The target was the nucleoid-associated protein CMJ51_06285 from Planctomycetota.

Target sequence: MFDALKGMAGLGGLMKDLPKIKERLERAKAELAEMTVEAEVGGGAVKAIADGTMRIRAVHIDPAMMSVLVADGEGQDRAMAEDLVASAVNAALTRAQDMIGAHLQEAAGELGIPLPPGGLPGLI

Starting nanobody, numbered sequentially along the chain: DVQLVESGGGLVHPGGSLRLSCAASGRTDSIYTMGWFRQAPGKDREFVAAITLSDGTKYYADSVQGRFTISRDNDKNSVYLQMNSLKPEDTAVYYCAARVDDRFSPKPERYDYWGRGTQVTVSS

Folding the sequences together gives this model.
């Protein structure tokens, strides 16, 4: 009972500060909009570039990888190429998500507010 | 303590290239991120590029993406910045920086160790 009441009081304090928290976190997201992160797979055969708004800026596929992947093989070369592209995109997006999450955590820490990993639902 | 020593700065014409090097020494086993910042006259120090030493994730400011490449050597004690297609706007003092915290940040106040800087001048 006492611990539940402390939890409710903590939530009430957080709710009063929510507009300031949201504003600072939105500013932190704007700060990241000017940044990119890369991921490569297949030893550089595919590279994807994501930005701090979770958009893919570019995907680069090595021409030599295309030659190797379309060499003899029933359907496996296409499936492998598709898997490499998806892997590069997902890796770049994961790295962008990690960058964004870390930046938002630090912004919240500047306000003295603990955030769970991944932020608050509905605010990001 | 960690010591960071930059080299490779100089004067180049627009469209030229330079390669900056940063060697880290001392208690380097705690470094998570190494990167580059720059400061033009009358401006704040701004993020350029960084690399995580554990998995090699590369981060870039949007203004240099596609023109600059950060890399590290295999022992993770040195990083390099290959600067291609240089513009007059790239003229600045370039600083190597290292961060111990286990997260990437583009903010200079989040970095624990700094080099003395090396001048890059792009002029016709």
């Amino acid at each position: 009972m006492f611990d539940a009441l402390k939890g409710m009081a903590g939530l009430g304090g957080l709710m009063k500060d929510l507009p300031k928290i949201k504003e600072r976190l939105e500013r932190a997201k704007a700060e990241l909009a000017e940044m990119t992160v890369e991921a490569e797979v297949g030893g550089g055969a595919v590279k994807a570039i994501a930005d701090g708004t979770m958009r893919i800026r570019a995907v680069h596929i090595d021409p030599a990888m295309m030659s190797v992947l379309v060499a003899d093989g029933e359907g496996q070369d296409r499936a492998m190429a598709e898997d490499l592209v998806a892997s590069a995109v997902n890796a770049a997006l994961t790295r962008a998500q990690d960058m964004i999450g870390a930046h938002l955590q630090e912004a919240a820490g500047e306000l003295g507010i603990p955030l769970p990993p991944g932020g608050l639902p509905g605010l990001i | 303590d960690v010591q960071l020593v930059e080299s490779g700065g100089g004067l180049v014409h627009p469209g030229g290239s330079l390669r900056l090097s940063c060697a880290a020494s001392g208690r380097t086993d705690s470094i998570y991120t190494m990167g580059w910042f720059r400061q033009a006259p009358g401006k704040d120090r701004e993020f350029v590029a960084a690399i995580t030493l554990s998995d090699g994730t590369k981060y870039y400011a949007d203004s240099v993406q596609g023109r600059f490449t950060i890399s590290r050597d295999n022992d993770k004690n040195s990083v390099y910045l290959q600067m291609n297609s240089l513009k007059p706007e790239d003229t600045a003092v370039y600083y190597c920086a290292a961060r111990v915290d286990d997260r990437f940040s583009p903010k200079p106040e989040r970095y624990d160790y700094w080099g003395r800087g090396t001048q890059v001048t792009v002029s016709s």

All structures and changes in binding described here were computed by a model, and none was measured.

The first design put histidine in place of Arg99, phenylalanine in place of Asp101 and tyrosine in place of Ser105, all in the nanobody's CDR3, and the modelled interface deteriorated sharply. All three original residues lay near the target's Glu106, with Arg99 forming a salt bridge to it. The model could not place the variant reliably, and no single mutation could be blamed.

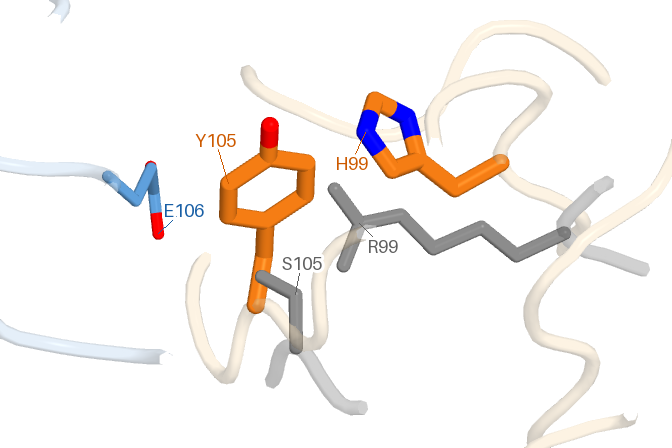
Tyrosine in place of Ser105 and histidine in place of Arg99, with old side chains gray, new ones orange and the target's Glu106 blue. The close-ups each come from a single predicted structure, whose polar contacts are dashed; the text follows the consensus of the predictions, so the two can differ.

Serine in place of Thr57 and arginine in place of Lys58 in CDR2, with aspartate in place of Ser105, were strongly disfavored by the calculation. Thr57 had packed against and hydrogen-bonded to the target's Arg95, while Lys58 paired backbone to backbone with its Glu38. No dependable complex emerged. An aspartate beside the target's Glu106 may have been repelled, but that mutation was not isolated.

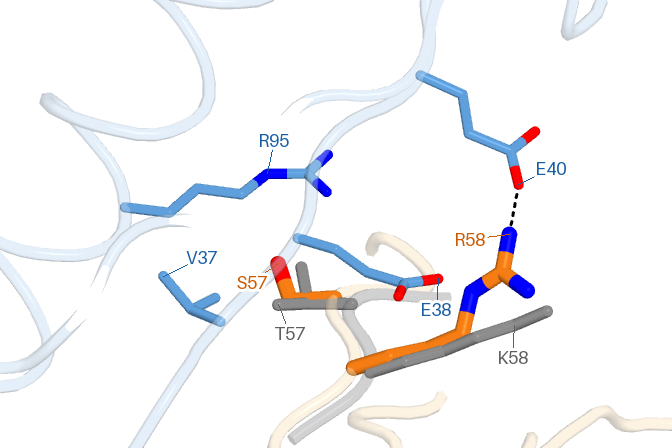
Arginine in place of Lys58 and serine in place of Thr57, with target Val37, Glu38, Glu40 and Arg95.

With tryptophan in place of Pro106 in CDR3, predicted binding was reduced. Both side chains rested on the target's Met35 and His103, so the larger ring found no new partner. Losing proline's rigidity may have cost the loop something.

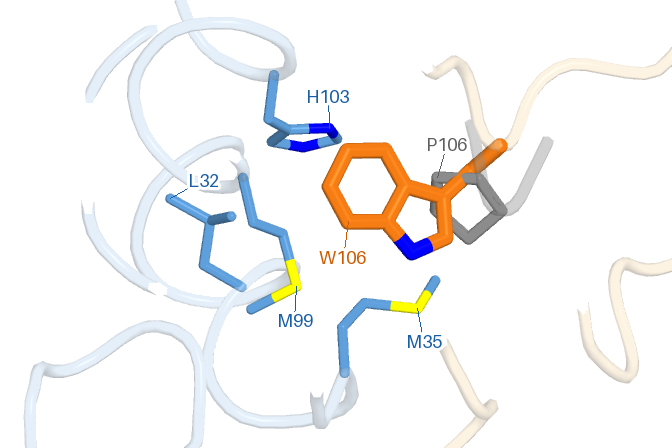
Tryptophan in place of Pro106, with target Leu32, Met35, Met99 and His103.

Alanine in place of Asp101 improved the modelled interface, and this design became the incumbent. The aspartate had sat close to the target's Glu106, acid against acid. Alanine made no lasting contact, so the gain probably came from removing that repulsion.

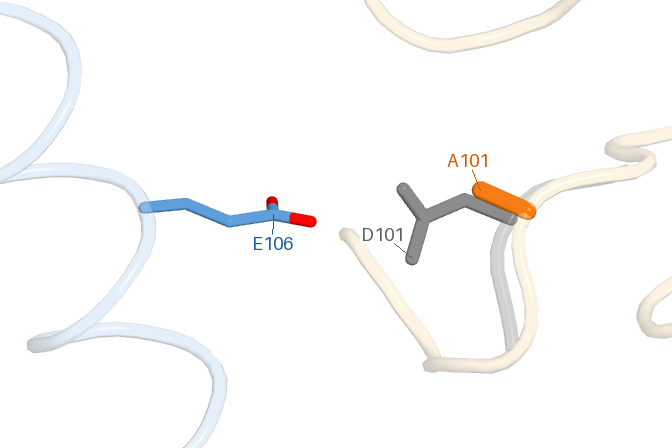
Alanine in place of Asp101, with target Glu106.

Tryptophan in place of Pro106, now alongside Ala101, greatly reduced predicted binding. The ring kept the target's Met35 and His103, reached Glu31 and hydrogen-bonded to His103. However, the nanobody's Phe104 left Met35, and its Lys107 lost both a salt bridge to Glu31 and its packing on His103. Tryptophan seemed to gain contacts at its neighbors' expense.

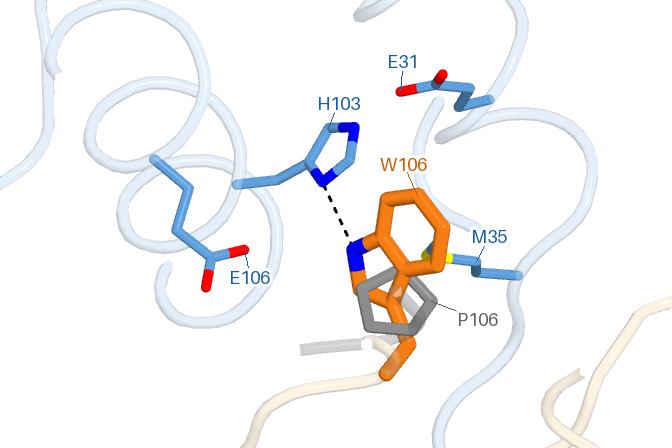
Tryptophan in place of Pro106, with target Glu31, Met35, His103 and Glu106.

The calculation strongly disfavored histidine in place of Arg99. Shorter and mostly uncharged, histidine did not maintain the salt bridge to the target's Glu106. The nanobody's Lys107 shifted from Glu31 and His103 toward Glu106, and its Arg110 lost a hydrogen bond to that glutamate's backbone. Arg99 therefore appeared to help position the whole loop.

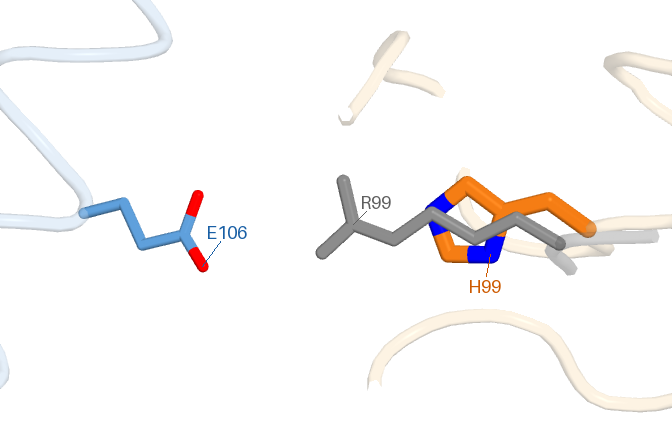
Histidine in place of Arg99, with target Glu106.

The modelled interface deteriorated with serine in place of Arg110. This CDR3 arginine had formed salt bridges with the target's Glu106 and Glu110, besides packing against Glu106 and bonding to its backbone. Serine managed only a hydrogen bond to Glu106, and the nanobody's Lys107 also let go of Glu31. A long, positive side chain apparently suited this acidic helix better.

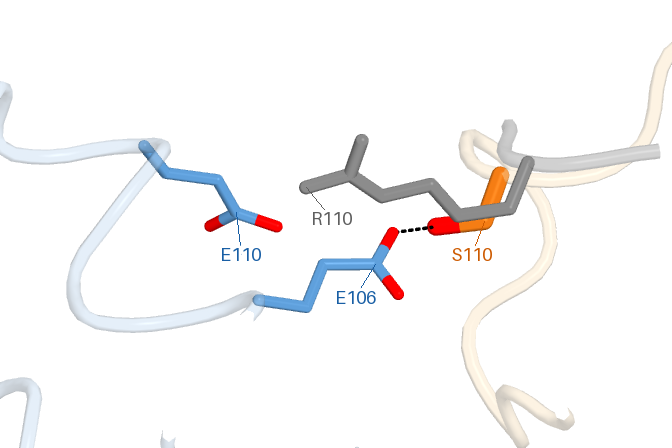
Serine in place of Arg110, with target Glu106 and Glu110.

Histidine in place of Lys58, methionine in place of Pro106 and histidine in place of Lys107 together cut predicted binding steeply. The original residues had touched the target's Glu38, Met35, His103 and Glu31. The variant's position on the target was too uncertain to show which contacts mattered.

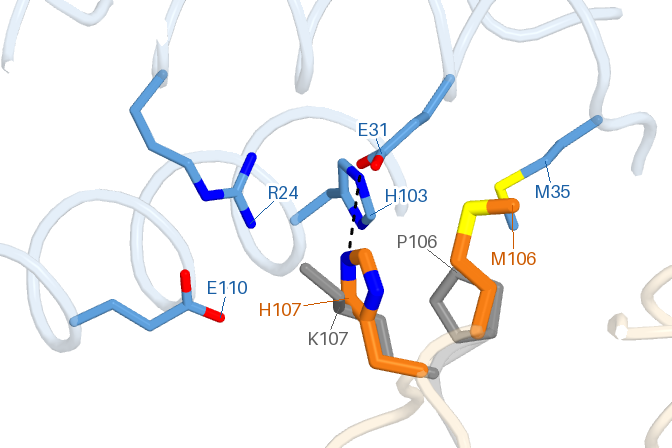
Histidine in place of Lys107 and methionine in place of Pro106, with target Arg24, Glu31, Met35, His103 and Glu110.

A design with serine in place of Asp29, glycine in place of Lys107 and serine in place of Arg110 was heavily disfavored by the calculation. Position 29, in CDR1, stayed clear of the target either way. The CDR3 mutations removed salt bridges to the target's Glu31, Glu106 and Glu110, along with packing on His103. Ser110's hydrogen bond to Glu106 and a new one from framework Gln65 to the target's Glu38 evidently did not compensate.

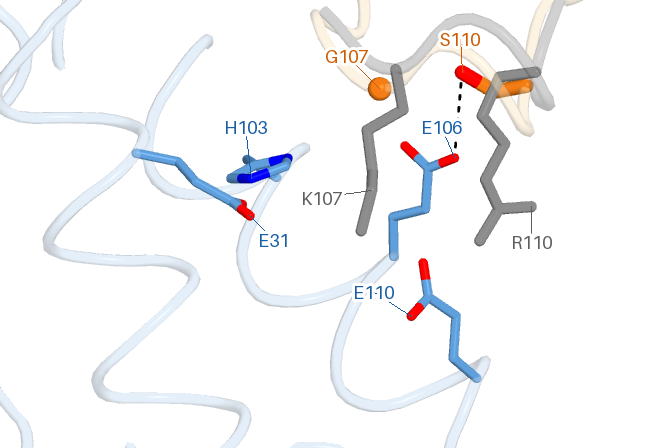
Serine in place of Arg110 and glycine in place of Lys107, with target Glu31, His103, Glu106 and Glu110.

Glycine in place of Lys107, on its own, made the modelled interface deteriorate badly. The salt bridge to the target's Glu31 and the packing on His103 disappeared, and nothing replaced them. With the rest of this loop unchanged, the lysine seemed to be doing useful work.

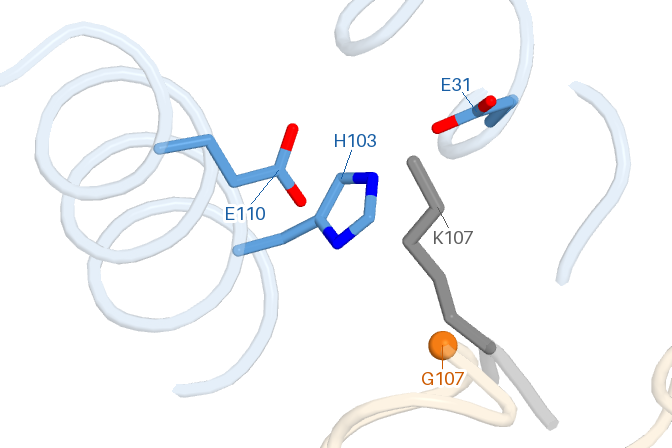
Glycine in place of Lys107, with target Glu31, His103 and Glu110.

Tryptophan in place of Pro106, glycine in place of Lys107 and lysine in place of Glu109 improved predicted binding, and all three joined Ala101 in the incumbent. Trp106 lay against the target's Glu34 and Met35, while Gly107 gave up the lysine's contacts. Lys109 had no stable partner but removed an acid from beside the target's Glu110. Elsewhere in the nanobody, Gln65 gained a hydrogen bond to Glu38 and Phe104 left Met35.

The tryptophan and the glycine had each been strongly disfavored alone in the same background. Glycine may have given the ring room to settle, or relief of repulsion at position 109 may have outweighed the losses. Lys109 was never tested separately, so the credit belonged to the combination.

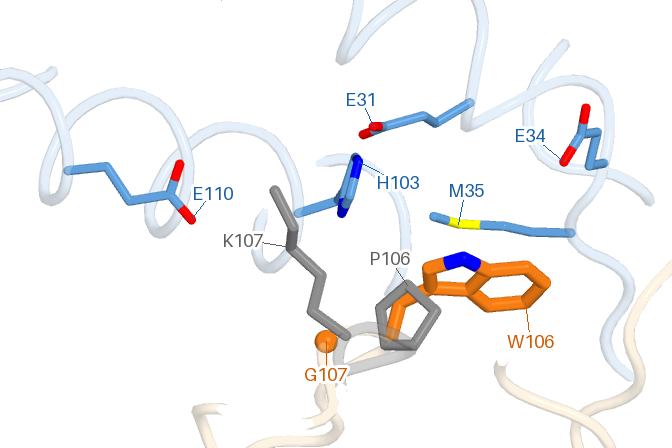
Tryptophan in place of Pro106 and glycine in place of Lys107, with target Glu31, Glu34, Met35, His103 and Glu110.

Predicted binding fell far below the incumbent's with histidine in place of Ser105. The serine by now hydrogen-bonded to the target's Glu106. The variant yielded no trustworthy complex, though a small hydroxyl plausibly fitted where a ring could not.

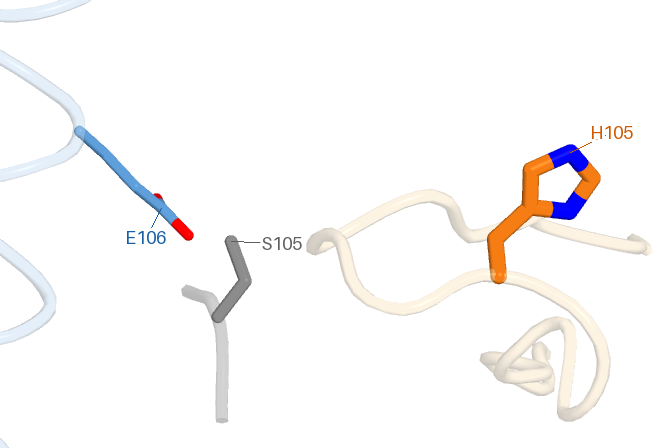
Histidine in place of Ser105, overlaid on the incumbent's pose, with target Glu106.

Tyrosine in place of Thr57 caused a large deterioration in the modelled interface. Threonine had packed against the target's Arg95, next to the backbone pairing made by the nanobody's Lys58. The model no longer settled on a binding arrangement, perhaps because the bulky ring disturbed that pairing.

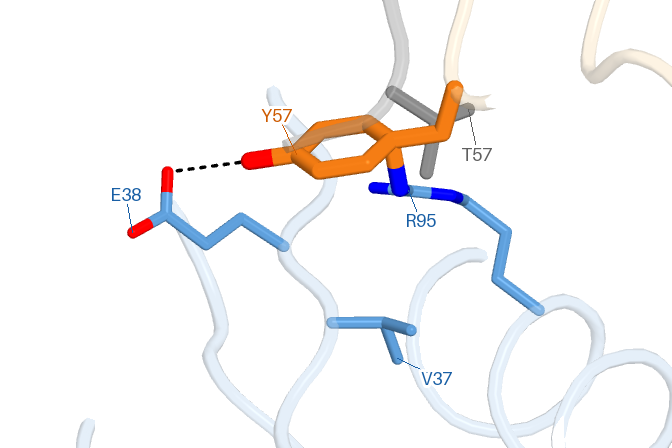
Tyrosine in place of Thr57, with target Val37, Glu38 and Arg95.

The calculation favored asparagine in place of Tyr32 in CDR1, and the mutation was carried into the incumbent. Neither residue held a contact with the target. Yet the nanobody's Phe104 regained Met35 and its Trp106 reached Glu31, while Gln65 lost its hydrogen bond to Glu38. The effect was presumably indirect, through the seating of CDR3, but the contacts did not show how it arose.

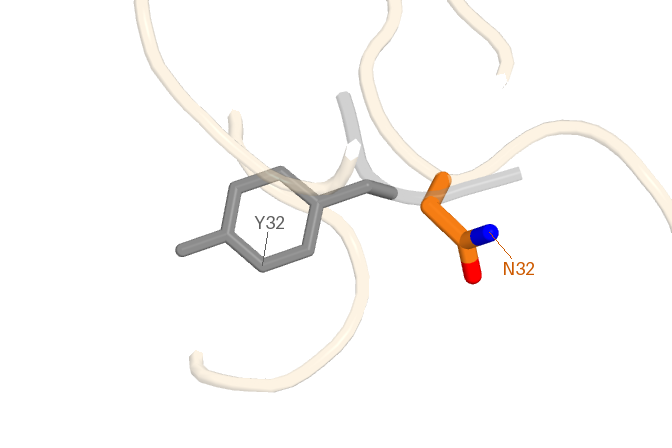
Asparagine in place of Tyr32, with no target residue near enough to draw.

Leucine in place of Thr57, tryptophan in place of Tyr59 and tryptophan in place of Phe104 reduced predicted binding severely. Thr57 had rested on the target's Arg95, Tyr59 on Val37 and Met99, and Phe104 on Met35 and Met99. Enlarging all three may have overfilled this largely hydrophobic patch, although the variant could not be placed well enough to tell.

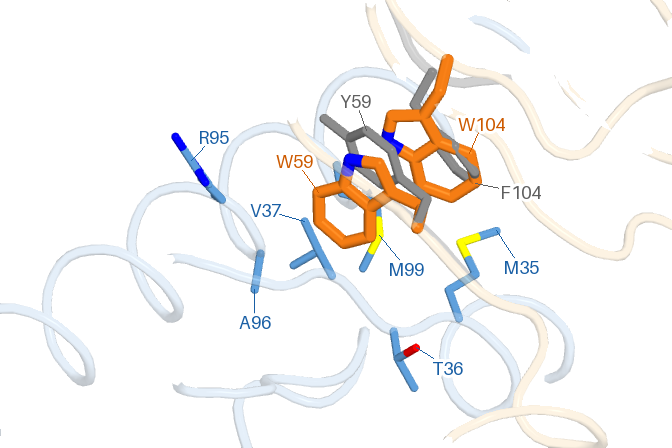
Tryptophan in place of both Phe104 and Tyr59, overlaid on the incumbent's pose, with target Met35, Thr36, Val37, Arg95, Ala96 and Met99.

The modelled interface deteriorated greatly with glutamate in place of Tyr59, lysine in place of Arg103 and leucine in place of Phe104. Arg103 had only grazed the target's Ala102 and Gln105. Removing both aromatic rings from around its Met99, and putting a charge there, seemed the likelier cause, but no reliable complex was available to confirm it.

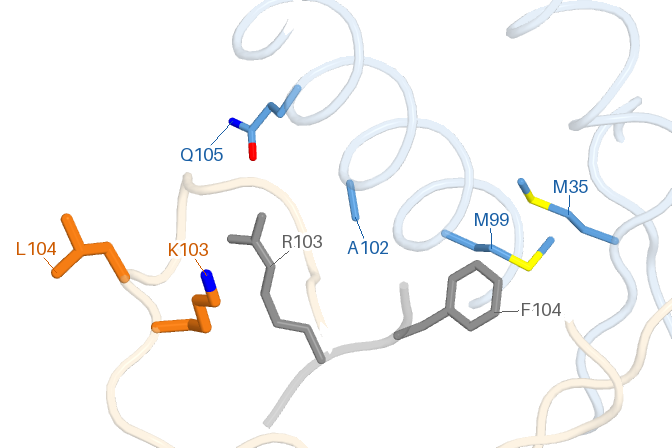
Leucine in place of Phe104 and lysine in place of Arg103, overlaid on the incumbent's pose, with target Met35, Met99, Ala102 and Gln105.

Aspartate in place of Arg99, lysine in place of Ser105 and lysine in place of Trp106 were strongly disfavored by the calculation. Arg99 and Ser105 had held the target's Glu106, and Trp106 had spread over Glu31, Glu34, Met35 and His103. The binding arrangement became uncertain. Reversing the charge facing Glu106 and removing the broad ring could each have contributed.

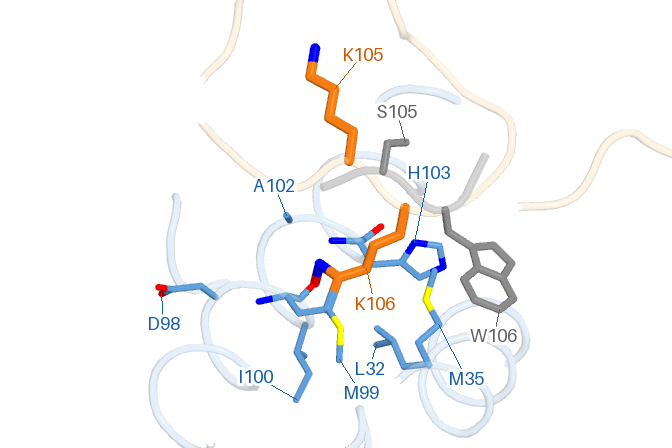
Lysine in place of both Trp106 and Ser105, with target residues including Leu32, Met35, Met99, Ala102 and His103.

The best design overall carried Asn32, Ala101, Trp106, Gly107 and Lys109. Its predicted binding was much improved over the start, and its interface was modelled with confidence.

Best sequence: DVQLVESGGGLVHPGGSLRLSCAASGRTDSINTMGWFRQAPGKDREFVAAITLSDGTKYYADSVQGRFTISRDNDKNSVYLQMNSLKPEDTAVYYCAARVADRFSWGPKRYDYWGRGTQVTVSS

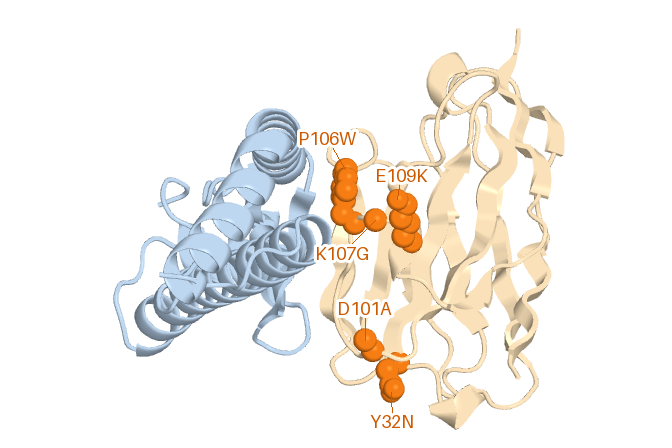
The final complex, with the target pale blue, the nanobody pale orange and the side chains that differ from the start as orange spheres.

The predictions favored a binder that paired with the target's strand and covered the neighboring helices. The nanobody's Lys58, Tyr60 and Asp62 made backbone hydrogen bonds to the target's Glu38, Thr36 and Glu34, respectively. Asp62 also formed a salt bridge with the target's Arg57, and Gln65 packed on its Thr36 and Ile49. Tyr60, Asp62 and Gln65 were never varied, so their importance rested on contacts alone.

On the hydrophobic patch of target Met35, Val37 and Met99, the calculation favored keeping the aromatic Tyr59 and Phe104, though these were only changed in combinations, with a compact Thr57 against the target's Arg95. Around the target's Glu106, it favored long, positive arginines at nanobody positions 99 and 110 and a small hydrogen-bonding serine at 105. Trp106 was favored only in a loop that also carried Gly107 and Lys109; otherwise Pro106 and Lys107 fared better. The predictions argued against acidic side chains facing the target's Glu106 and probably its Glu110, against extra bulk at nanobody positions 57 and 105, and against shortening either anchoring arginine.